Q: The target is IagB, a type III secretion system invasion protein from Pseudomonadota: MRRWLFLLVLLSQSALANCWDRAAHYYHVDPWLLYAIAHVESGMNPYAVGQNSDGTRDVGLMQINSSHFPALKRQGIDEYRLTMEPCTSVMVGASILSDMIKVYGNNWEAVGAYNAGLKPENFPRRMVYARKVWRQYQQIKQRAHERAPG

The starting binder is a nanobody: QVQLVESGGGLAQAGGSLRLSCAASGRISDGIIMAWFRQPPGKEREFVAAGRWSGVTTYYADSVKGRFTISRDNAKNTVYLQMNSLKPEDTAVYYCAAFDTDLKNPEGELTYWGQGTQVTVSS

Predicted complex (target, then binder):
């Protein structure tokens, strides 16, 4: 058990690094943006679960809302997979972000909508969330630049 | 990158009107959302209105809906807040803000703020 958990942690880190690029390529979104969203949503914890006042919950690395679960189940993706397969969470999160981009364009309001949805009155909530992701995005890109100096 | 200058504040009577202006300069892109916020005495800054630079989409706080109108003149790079049916609770410092929503501007800021203009509504 202890040795298996150690191997799982190492495999998760390596496999997760590849997921960002694959999901970003498939959905035509910025991979650094997906990574920044995961930081804001779960602190990179694939086992995170949040409870919402409307009775829904947010699950996994990308905090996928349970309102999506009926459609995801038809695709063979259940709540267990969203937590135990971090790449599945990343792929689903990228799909959701892609849908917001179709509404707002490829911009920070679409990022805000990932969390705060599409209601007109939620504009300030969209921008509050977008700023959280923007801060992470800047930090991640700065760290990537420092690791790969030209 | 974006500089914002508010004007048009002052003293008004309850039921009166004022029109605020926000002149924007610097790099103005289609991804800019212009907004008005206000800070009432002793309170936190709160959202008032916003409008997309390239379109007709507008957003309003419930407390001003139907009384305030955001508009713009893109040729003058200016955004307006028409404030009608003013109430004493509208008394605040009003700030213009620009949200640069363009993902492809990594060296810029997400949000730029003006210096504010005082609006005082007497009863």
């Amino acid at each position: 058990m202890r040795r298996w958990l150690f191997l799982l942690v190492l495999l998760s880190q390596s496999a997760l690094a590849n997921c960002w690029d694959r999901a970003a390529h498939y959905y035509h979104v910025d991979p650094w943006l997906l990574y920044a969203i995961a930081h804001v949503e779960s602190g990179m914890n694939p086992y995170a679960v949040g409870q919402n006042s409307d009775g829904t919950r947010d699950v996994g690395l990308m905090q996928i809302n349970s309102s999506h679960f009926p459609a995801l189940k038809r695709q063979g993706i259940d709540e267990y997979r969203l937590t135990m397969e971090p790449c599945t969470s990343v792929m689903v999160g990228a799909s959701i972000l892609s849908d917001m981009i179709k509404v707002y364009g490829n911009n920070w309001e679409a990022v805000g909508a990932y969390n705060a949805g599409l209601k007109p009155e939620n504009f300030p909530r969209r921008m509050v969330y977008a700023r959280k992701v923007w801060r992470q995005y800047q930090q991640i890109k700065q760290r990537a630049h420092e690791r790969a100096p030209g | 990158q974006v500089q914002l200058v508010e004007s048009g504040g002052g003293l008004a009577q309850a039921g009166g009107s004022l029109r605020l202006s926000c002149a924007a300069s610097g790099r103005i892109s289609d991804g800019i959302i212009m907004a008005w916020f206000r800070q009432p005495p002793g309170k936190e800054r709160e959202f008032v209105a916003a409008g997309r630079w390239s379109g007709v989409t507008t957003y309003y706080a419930d407390s001003v809906k139907g009384r305030f109108t955001i508009s713009r003149d893109n040729a003058k790079n200016t955004v307006y807040l028409q404030m009608n049916s003013l109430k004493p609770e509208d008394t605040a410092v009003y700030y213009c803000a620009a949200f640069d929503t363009d993902l492809k501007n990594p060296e810029g800021e997400l949000t730029y703020w003006g210096q504010g203009t005082q609006v005082t509504v007497s009863s």

Where do they meet?

A: On a mostly helical surface that includes the target's Asn107, Trp108, Glu109, Phe123, Met127, Arg131 and Trp134. All three CDR loops and the framework's Phe47 take part. Numbering is sequential along each chain, with no antibody scheme. No binder here has been made or tested; structures and binding effects alike are predictions.

Q: Each trial is compared with the baseline, the best design so far. The first combines F99K and G108M in CDR3. The binder's Phe99 rests on the target's Phe123 and Met127, and Gly108 grazes its Trp134. Is this bad news for binding?

A: Yes, very bad news in the prediction, which finds no reliable pose. Lysine probably suits that hydrophobic patch poorly, but replacing a flexible glycine could also disturb the loop.

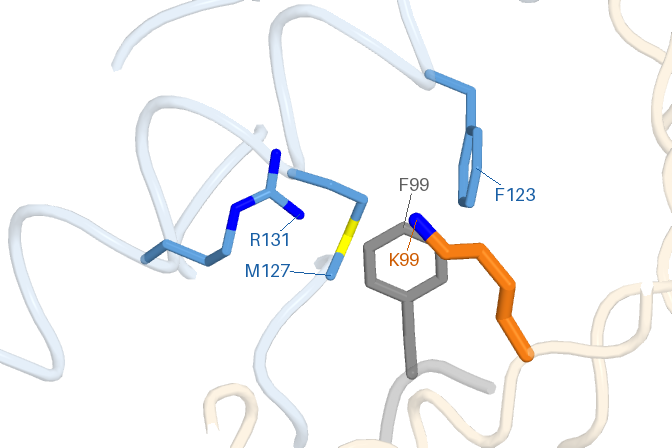
F99K beside the target's Phe123, Met127 and Arg131, with the old side chain gray, the new one orange and target residues blue. Only one of the repeated predictions is pictured each time, with dashes for its possible hydrogen bonds; a bond that most other predictions lack is treated as absent in the text.

Q: I33S with T111A: good idea or bad idea?

A: Ile33 in CDR1 lies against the target's Phe123, and Thr111 in CDR3 just brushes its Arg131. Bad idea; predicted binding drops sharply, and the binder cannot be placed with confidence. Lost hydrophobic cover for Phe123 is a plausible cause, though neither swap is tried alone.

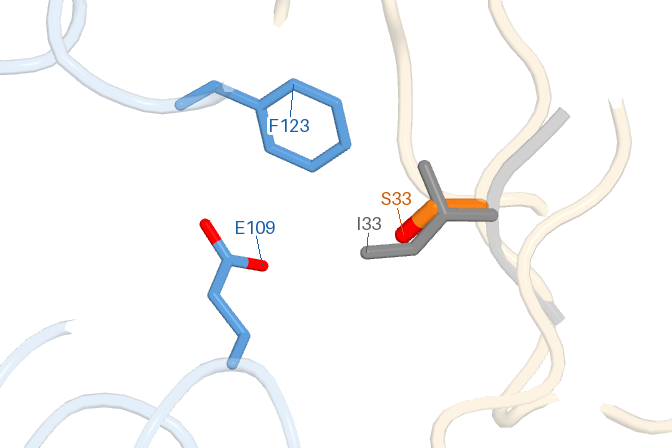
I33S near the target's Glu109 and Phe123.

Q: Leu110 in CDR3 nestles against the target's Trp108, Arg131 and Trp134. Can L110R be regarded as beneficial?

A: No, it is predicted to be strongly detrimental, and no convincing complex emerges. Leucine suits the flat faces of tryptophans, whereas arginine likely spoils that fit and brings a positive charge close to Arg131.

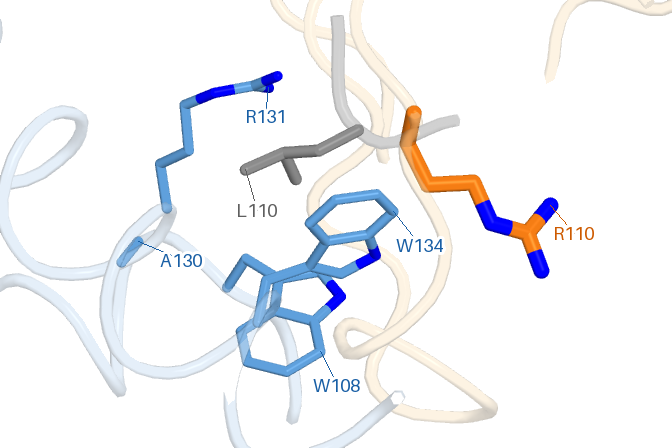
L110R overlaid on the baseline pose, with the target's Trp108, Arg131 and Trp134.

Q: Arg52 in CDR2 forms a salt bridge with the target's Glu109. Is R52Y bad news?

A: No, it's good news: predicted binding improves, and R52Y enters the baseline. Tyr52 hydrogen-bonds to the target's Asn107 and Glu109 and leans against that glutamate. Elsewhere, the binder's Leu103 gains contact with the target's Leu33. A ring that offers both packing and hydrogen bonding seems worth more here than the charge pair.

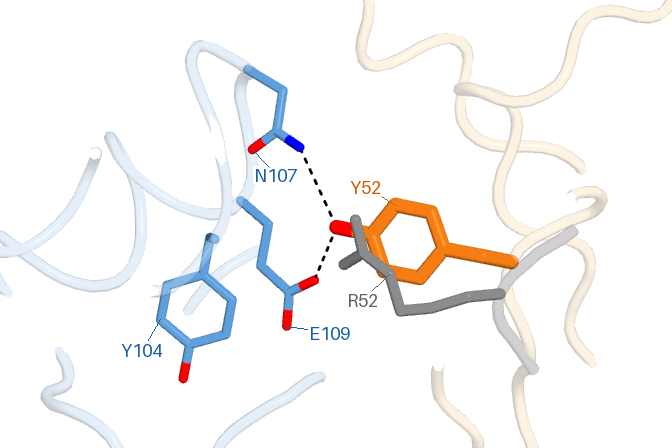
R52Y with the target's Tyr104, Asn107 and Glu109.

Q: Thr101 in CDR3 touches the target's Asn107 and shares a backbone-to-backbone hydrogen bond with its Trp108. Is T101S a good idea or a bad one?

A: A bad one; computed binding falls a long way. Ser101 keeps the same contacts, so they don't explain the loss. Threonine's extra methyl group makes it beta-branched, which may help hold the loop in shape.

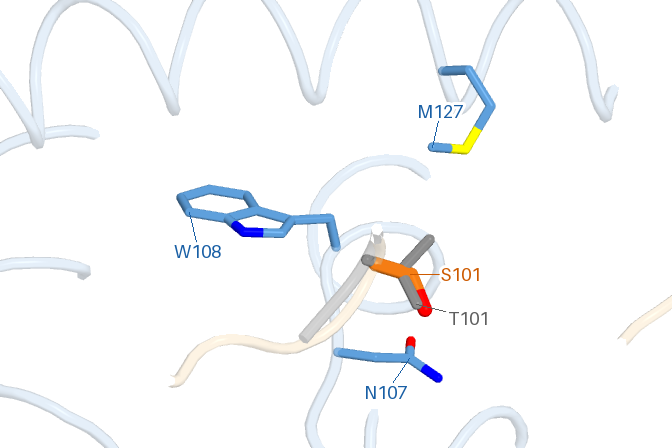
T101S beside the target's Asn107, Trp108 and Met127.

Q: Can Y52I with D100A be considered helpful for engaging the target?

A: The binder's Tyr52 hydrogen-bonds to the target's Asn107 and Glu109, while Asp100 in CDR3 only skims its Trp108. The pair is predicted to be very harmful, leaving no trustworthy pose. Isoleucine's side chain cannot make those hydrogen bonds, a likely cost, although D100A may contribute.

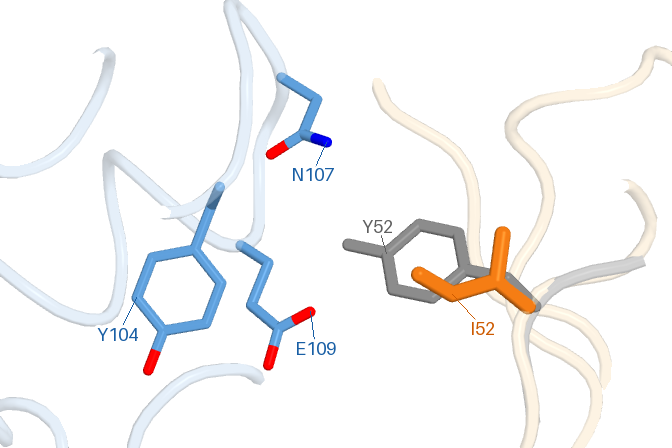
Y52I overlaid on the baseline pose, with the target's Tyr104, Asn107 and Glu109.

Q: In CDR3, Phe99 sits on the target's Phe123 and Met127, and Leu103 meets its Leu33, Asn106, Asn107 and Trp108. Is F99Y with L103I bad news?

A: No, good news. Modelled binding improves, and both swaps join R52Y in the baseline. Tyr99 keeps the same partners, while Ile103 trades the target's Leu33 for its Tyr137. These conservative swaps may refine the fit, but neither can take the credit alone.

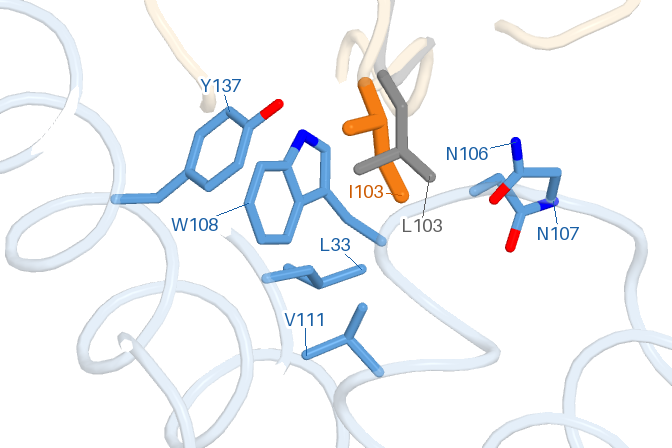
L103I among the target's Leu33, Asn106, Asn107, Trp108 and Tyr137.

Q: L110T replaces the binder's leucine that lies against the target's Trp108, Arg131 and Trp134. Good idea or bad?

A: Bad; expected affinity drops steeply. Thr110 has no lasting contact with the target, and the binder's Ile103 loses the target's Tyr137. The binder's Phe37 reaches the target's Pro124, and the binder's own Glu109 forms a salt bridge with the target's Arg131, without making up the loss. Threonine is probably too short and polar for this patch.

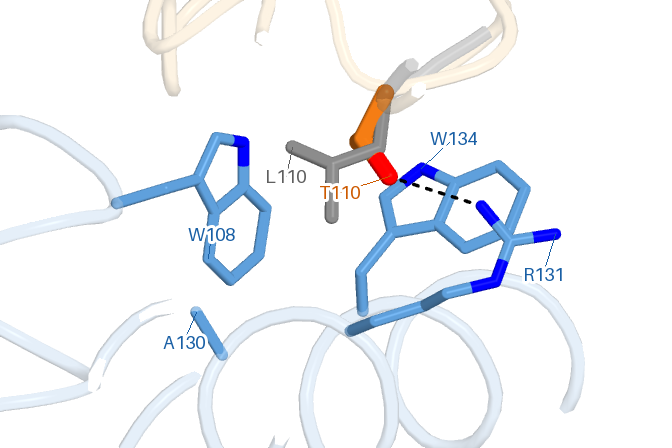
L110T with the target's Trp108, Arg131 and Trp134.

Q: Is P106L together with L110R beneficial?

A: Pro106 in CDR3 makes a backbone hydrogen bond to the target's Gln138, and Leu110 covers its Trp108, Arg131 and Trp134. The prediction is that the pair is highly detrimental. Leu106 keeps the bond and touches the target's Tyr137, which the binder's Ile103 loses, while Arg110 finds no stable partner. Since L110R also does badly alone, it is the likelier cause.

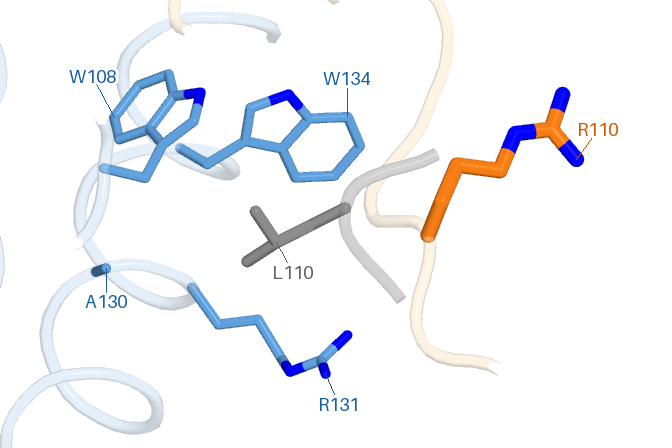
L110R near the target's Trp108, Arg131 and Trp134.

Q: In CDR3, Asp100 hardly reaches the target's Trp108, and Glu107 has no regular partner on the target. Are D100R and E107S bad news?

A: Yes, predicted binding is far weaker. Arg100 still only grazes Trp108 and Ser107 stays unengaged, but the binder moves and its Ile103 leaves the target's Tyr137. The acidic residues may matter indirectly, through loop shape or overall charge.

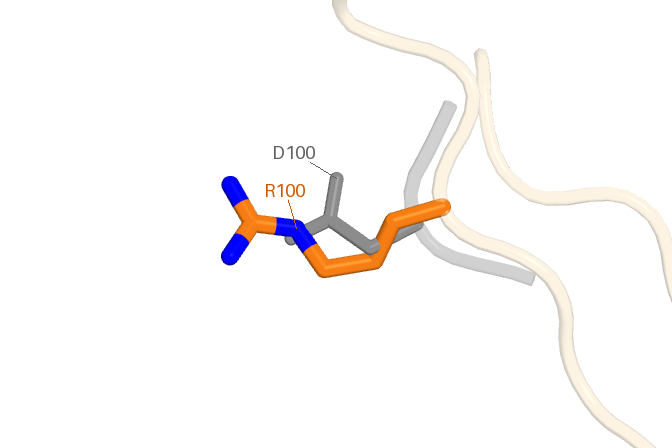
D100R, with no target residue near enough to be drawn.

Q: Y99F with G108R: good idea or bad idea?

A: The binder's Tyr99 covers the target's Phe123 and Met127, and Gly108 lightly touches its Trp134 and Gln138. Bad idea, with a large fall in computed binding. Phe99 keeps those partners, but Arg108 makes no persistent contact, the binder sits differently, and its Ile103 loses the target's Asn106 and Tyr137. The loop may need glycine's flexibility, though the missing tyrosine hydroxyl could matter too.

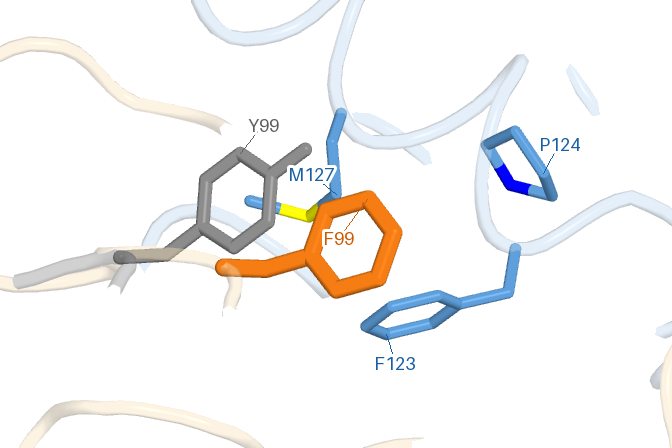
Y99F beside the target's Phe123, Pro124 and Met127.

Q: Tyr59 in CDR2 hydrogen-bonds to the target's Glu109 and lies against that residue, Pro120 and Phe123. Does Y59W count as beneficial?

A: No, it is modelled as severely detrimental, with no dependable pose. Tryptophan lacks the hydroxyl and may be too bulky, so being aromatic is apparently not enough.

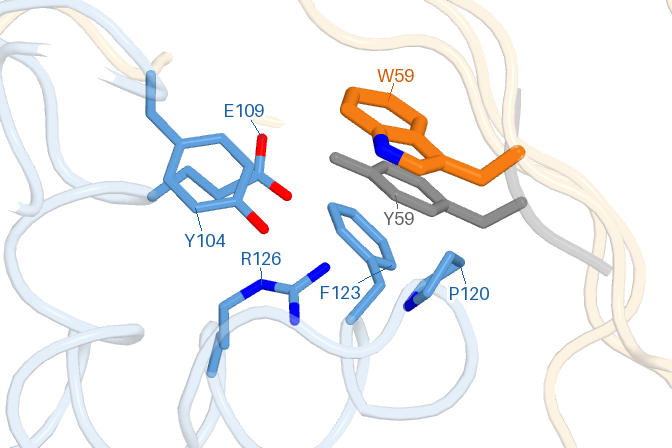
Y59W with the target's Glu109, Pro120 and Phe123.

Q: The binder's Glu107 has no consistent contact with the target. Is E107K bad news?

A: Yes, very bad news for predicted binding, and the binder's placement becomes uncertain. No lost contact of Glu107 accounts for this. Lysine might be repelled by the target's basic stretch of Arg131, Lys132 and Arg135, or it might unsettle CDR3.

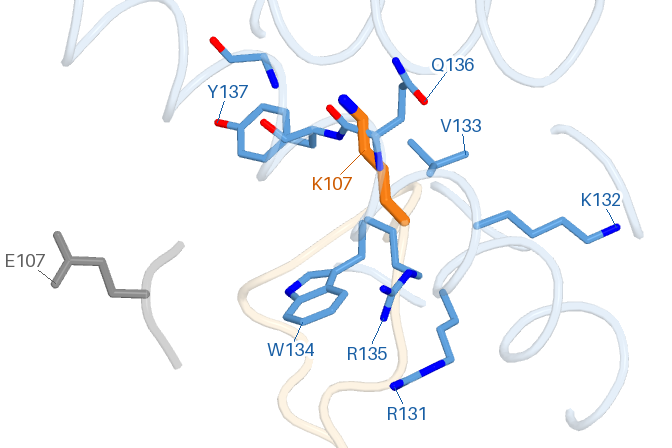
E107K overlaid on the baseline pose, with target residues including Arg131, Lys132, Trp134 and Arg135.

Q: Y59V removes the binder's ring from the target's Glu109, Pro120 and Phe123. Good idea or bad?

A: Bad; modelled affinity falls greatly. Val59 reaches only Pro120, and the hydrogen bond to Glu109 is gone. Valine seems too small to span this surface and has no polar tip to offer.

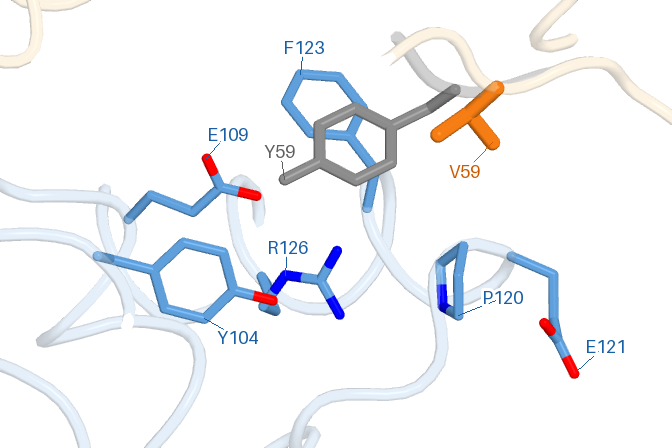
Y59V near the target's Glu109, Pro120 and Phe123.

Q: Thr111 in CDR3 makes only glancing contact with the target's Arg131. Can T111E be regarded as beneficial?

A: Yes, it is predicted to be beneficial, and it joins the baseline. Glu111 forms a salt bridge with Arg131. Its longer reach and negative charge probably turn a marginal contact into a useful one.

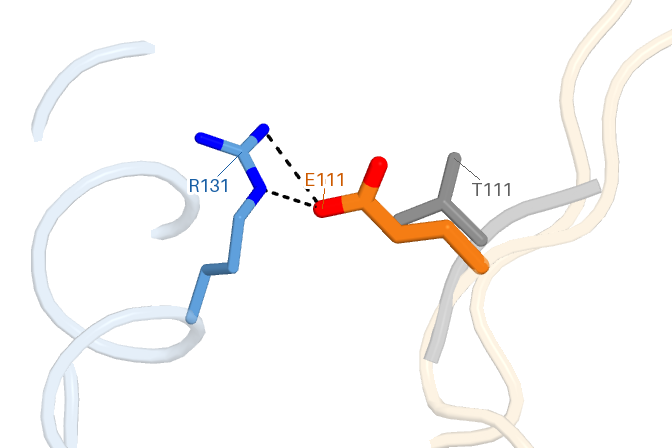
T111E beside the target's Arg131.

Q: Is I33Y with T101L bad news?

A: The binder's Ile33 now touches the target's Glu109 and Phe123, while Thr101 meets its Asn107 and bonds to the backbone of its Trp108. Yes, expected binding is much worse, and no credible pose is found. Both replacements are larger and may crowd the interface, but their effects cannot be separated.

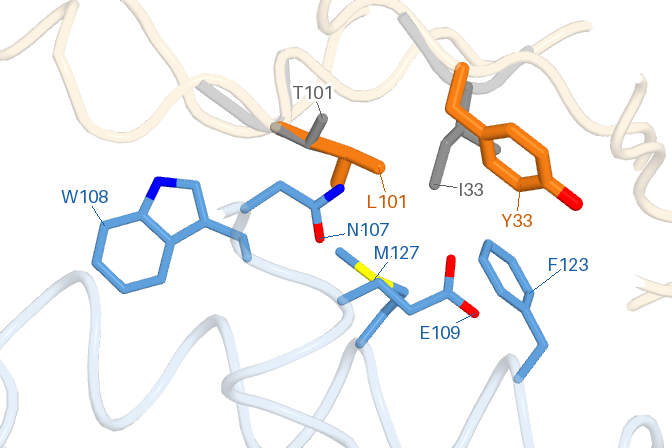
T101L and I33Y with the target's Asn107, Trp108, Glu109 and Phe123.

Q: The binder's Tyr59 spans the target's Glu109, Pro120 and Phe123, and Tyr99 covers its Phe123 and Met127. Y59R with Y99M: good idea or bad?

A: Bad; predicted binding drops heavily. Met99 keeps the same partners. Arg59 forms a salt bridge with the target's Glu109 and touches its Tyr104 and Phe123, but comes close to its Arg126. The binder's Asp62 also nears the target's Glu121, and packing changes around the binder's Tyr52 and Pro106. Repulsion between like charges, or the loss of either ring, may outweigh the new bridge.

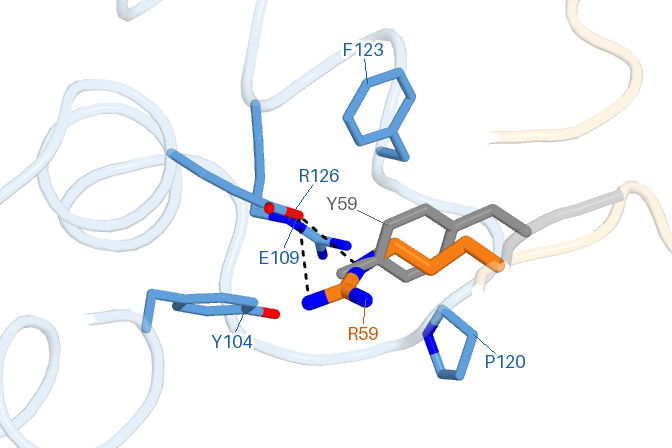
Y59R among the target's Tyr104, Glu109, Phe123 and Arg126.

Q: Can Y59L with T101I be called beneficial?

A: The binder's Tyr59 bonds to the target's Glu109 and covers its Pro120 and Phe123, while Thr101 engages its Asn107 and Trp108. No, the pair is predicted to be detrimental. Leu59 keeps Pro120 and Phe123 but loses Glu109, and the binder's Tyr52 loses its hydrogen bond to Asn107. Ile101 retains threonine's contacts and adds packing against Trp108. The missing hydrogen bonds probably hurt, while preserved packing and beta-branching may limit the damage.

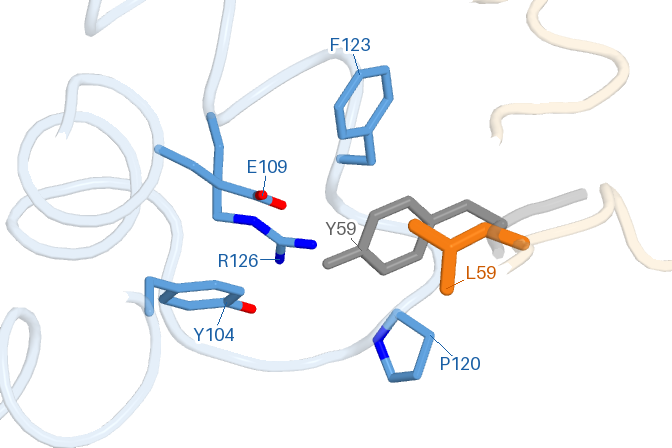
Y59L beside the target's Glu109, Pro120 and Phe123.

Q: Which design comes out best overall?

A: The one carrying R52Y, F99Y, L103I and T111E. It is predicted to bind far better than the start, with a confidently modelled interface. Its sequence is: QVQLVESGGGLAQAGGSLRLSCAASGRISDGIIMAWFRQPPGKEREFVAAGYWSGVTTYYADSVKGRFTISRDNAKNTVYLQMNSLKPEDTAVYYCAAYDTDIKNPEGELEYWGQGTQVTVSS

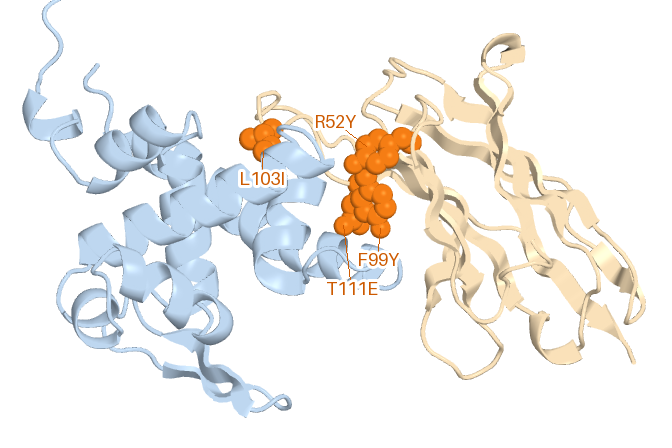
The whole final complex, with the target pale blue, the binder pale orange and side chains that differ from the start as orange spheres.

Q: So what does this target want from a binder?

A: The predictions favor hydrophobic cover for the target's Phe123, supplied by the binder's Ile33, Phe47, Ala50, Tyr59 and an aromatic ring at 99. Around the target's Glu109 they favor tyrosines at binder positions 52 and 59, which both pack and hydrogen-bond.

In CDR3 they favor threonine at 101 and an aliphatic side chain such as isoleucine at 103, lying along the target's Asn106 to Trp108. Leucine at 110 suits the target's Trp108 and Trp134, and glutamate at 111 pairs with its Arg131.

They disfavor threonine or arginine at binder position 110, serine at 101, valine or tryptophan at 59, and lysine at 107, even though that position makes no regular contact. Keeping the binder's Asp100 and Gly108 also looks prudent, although that rests only on paired swaps.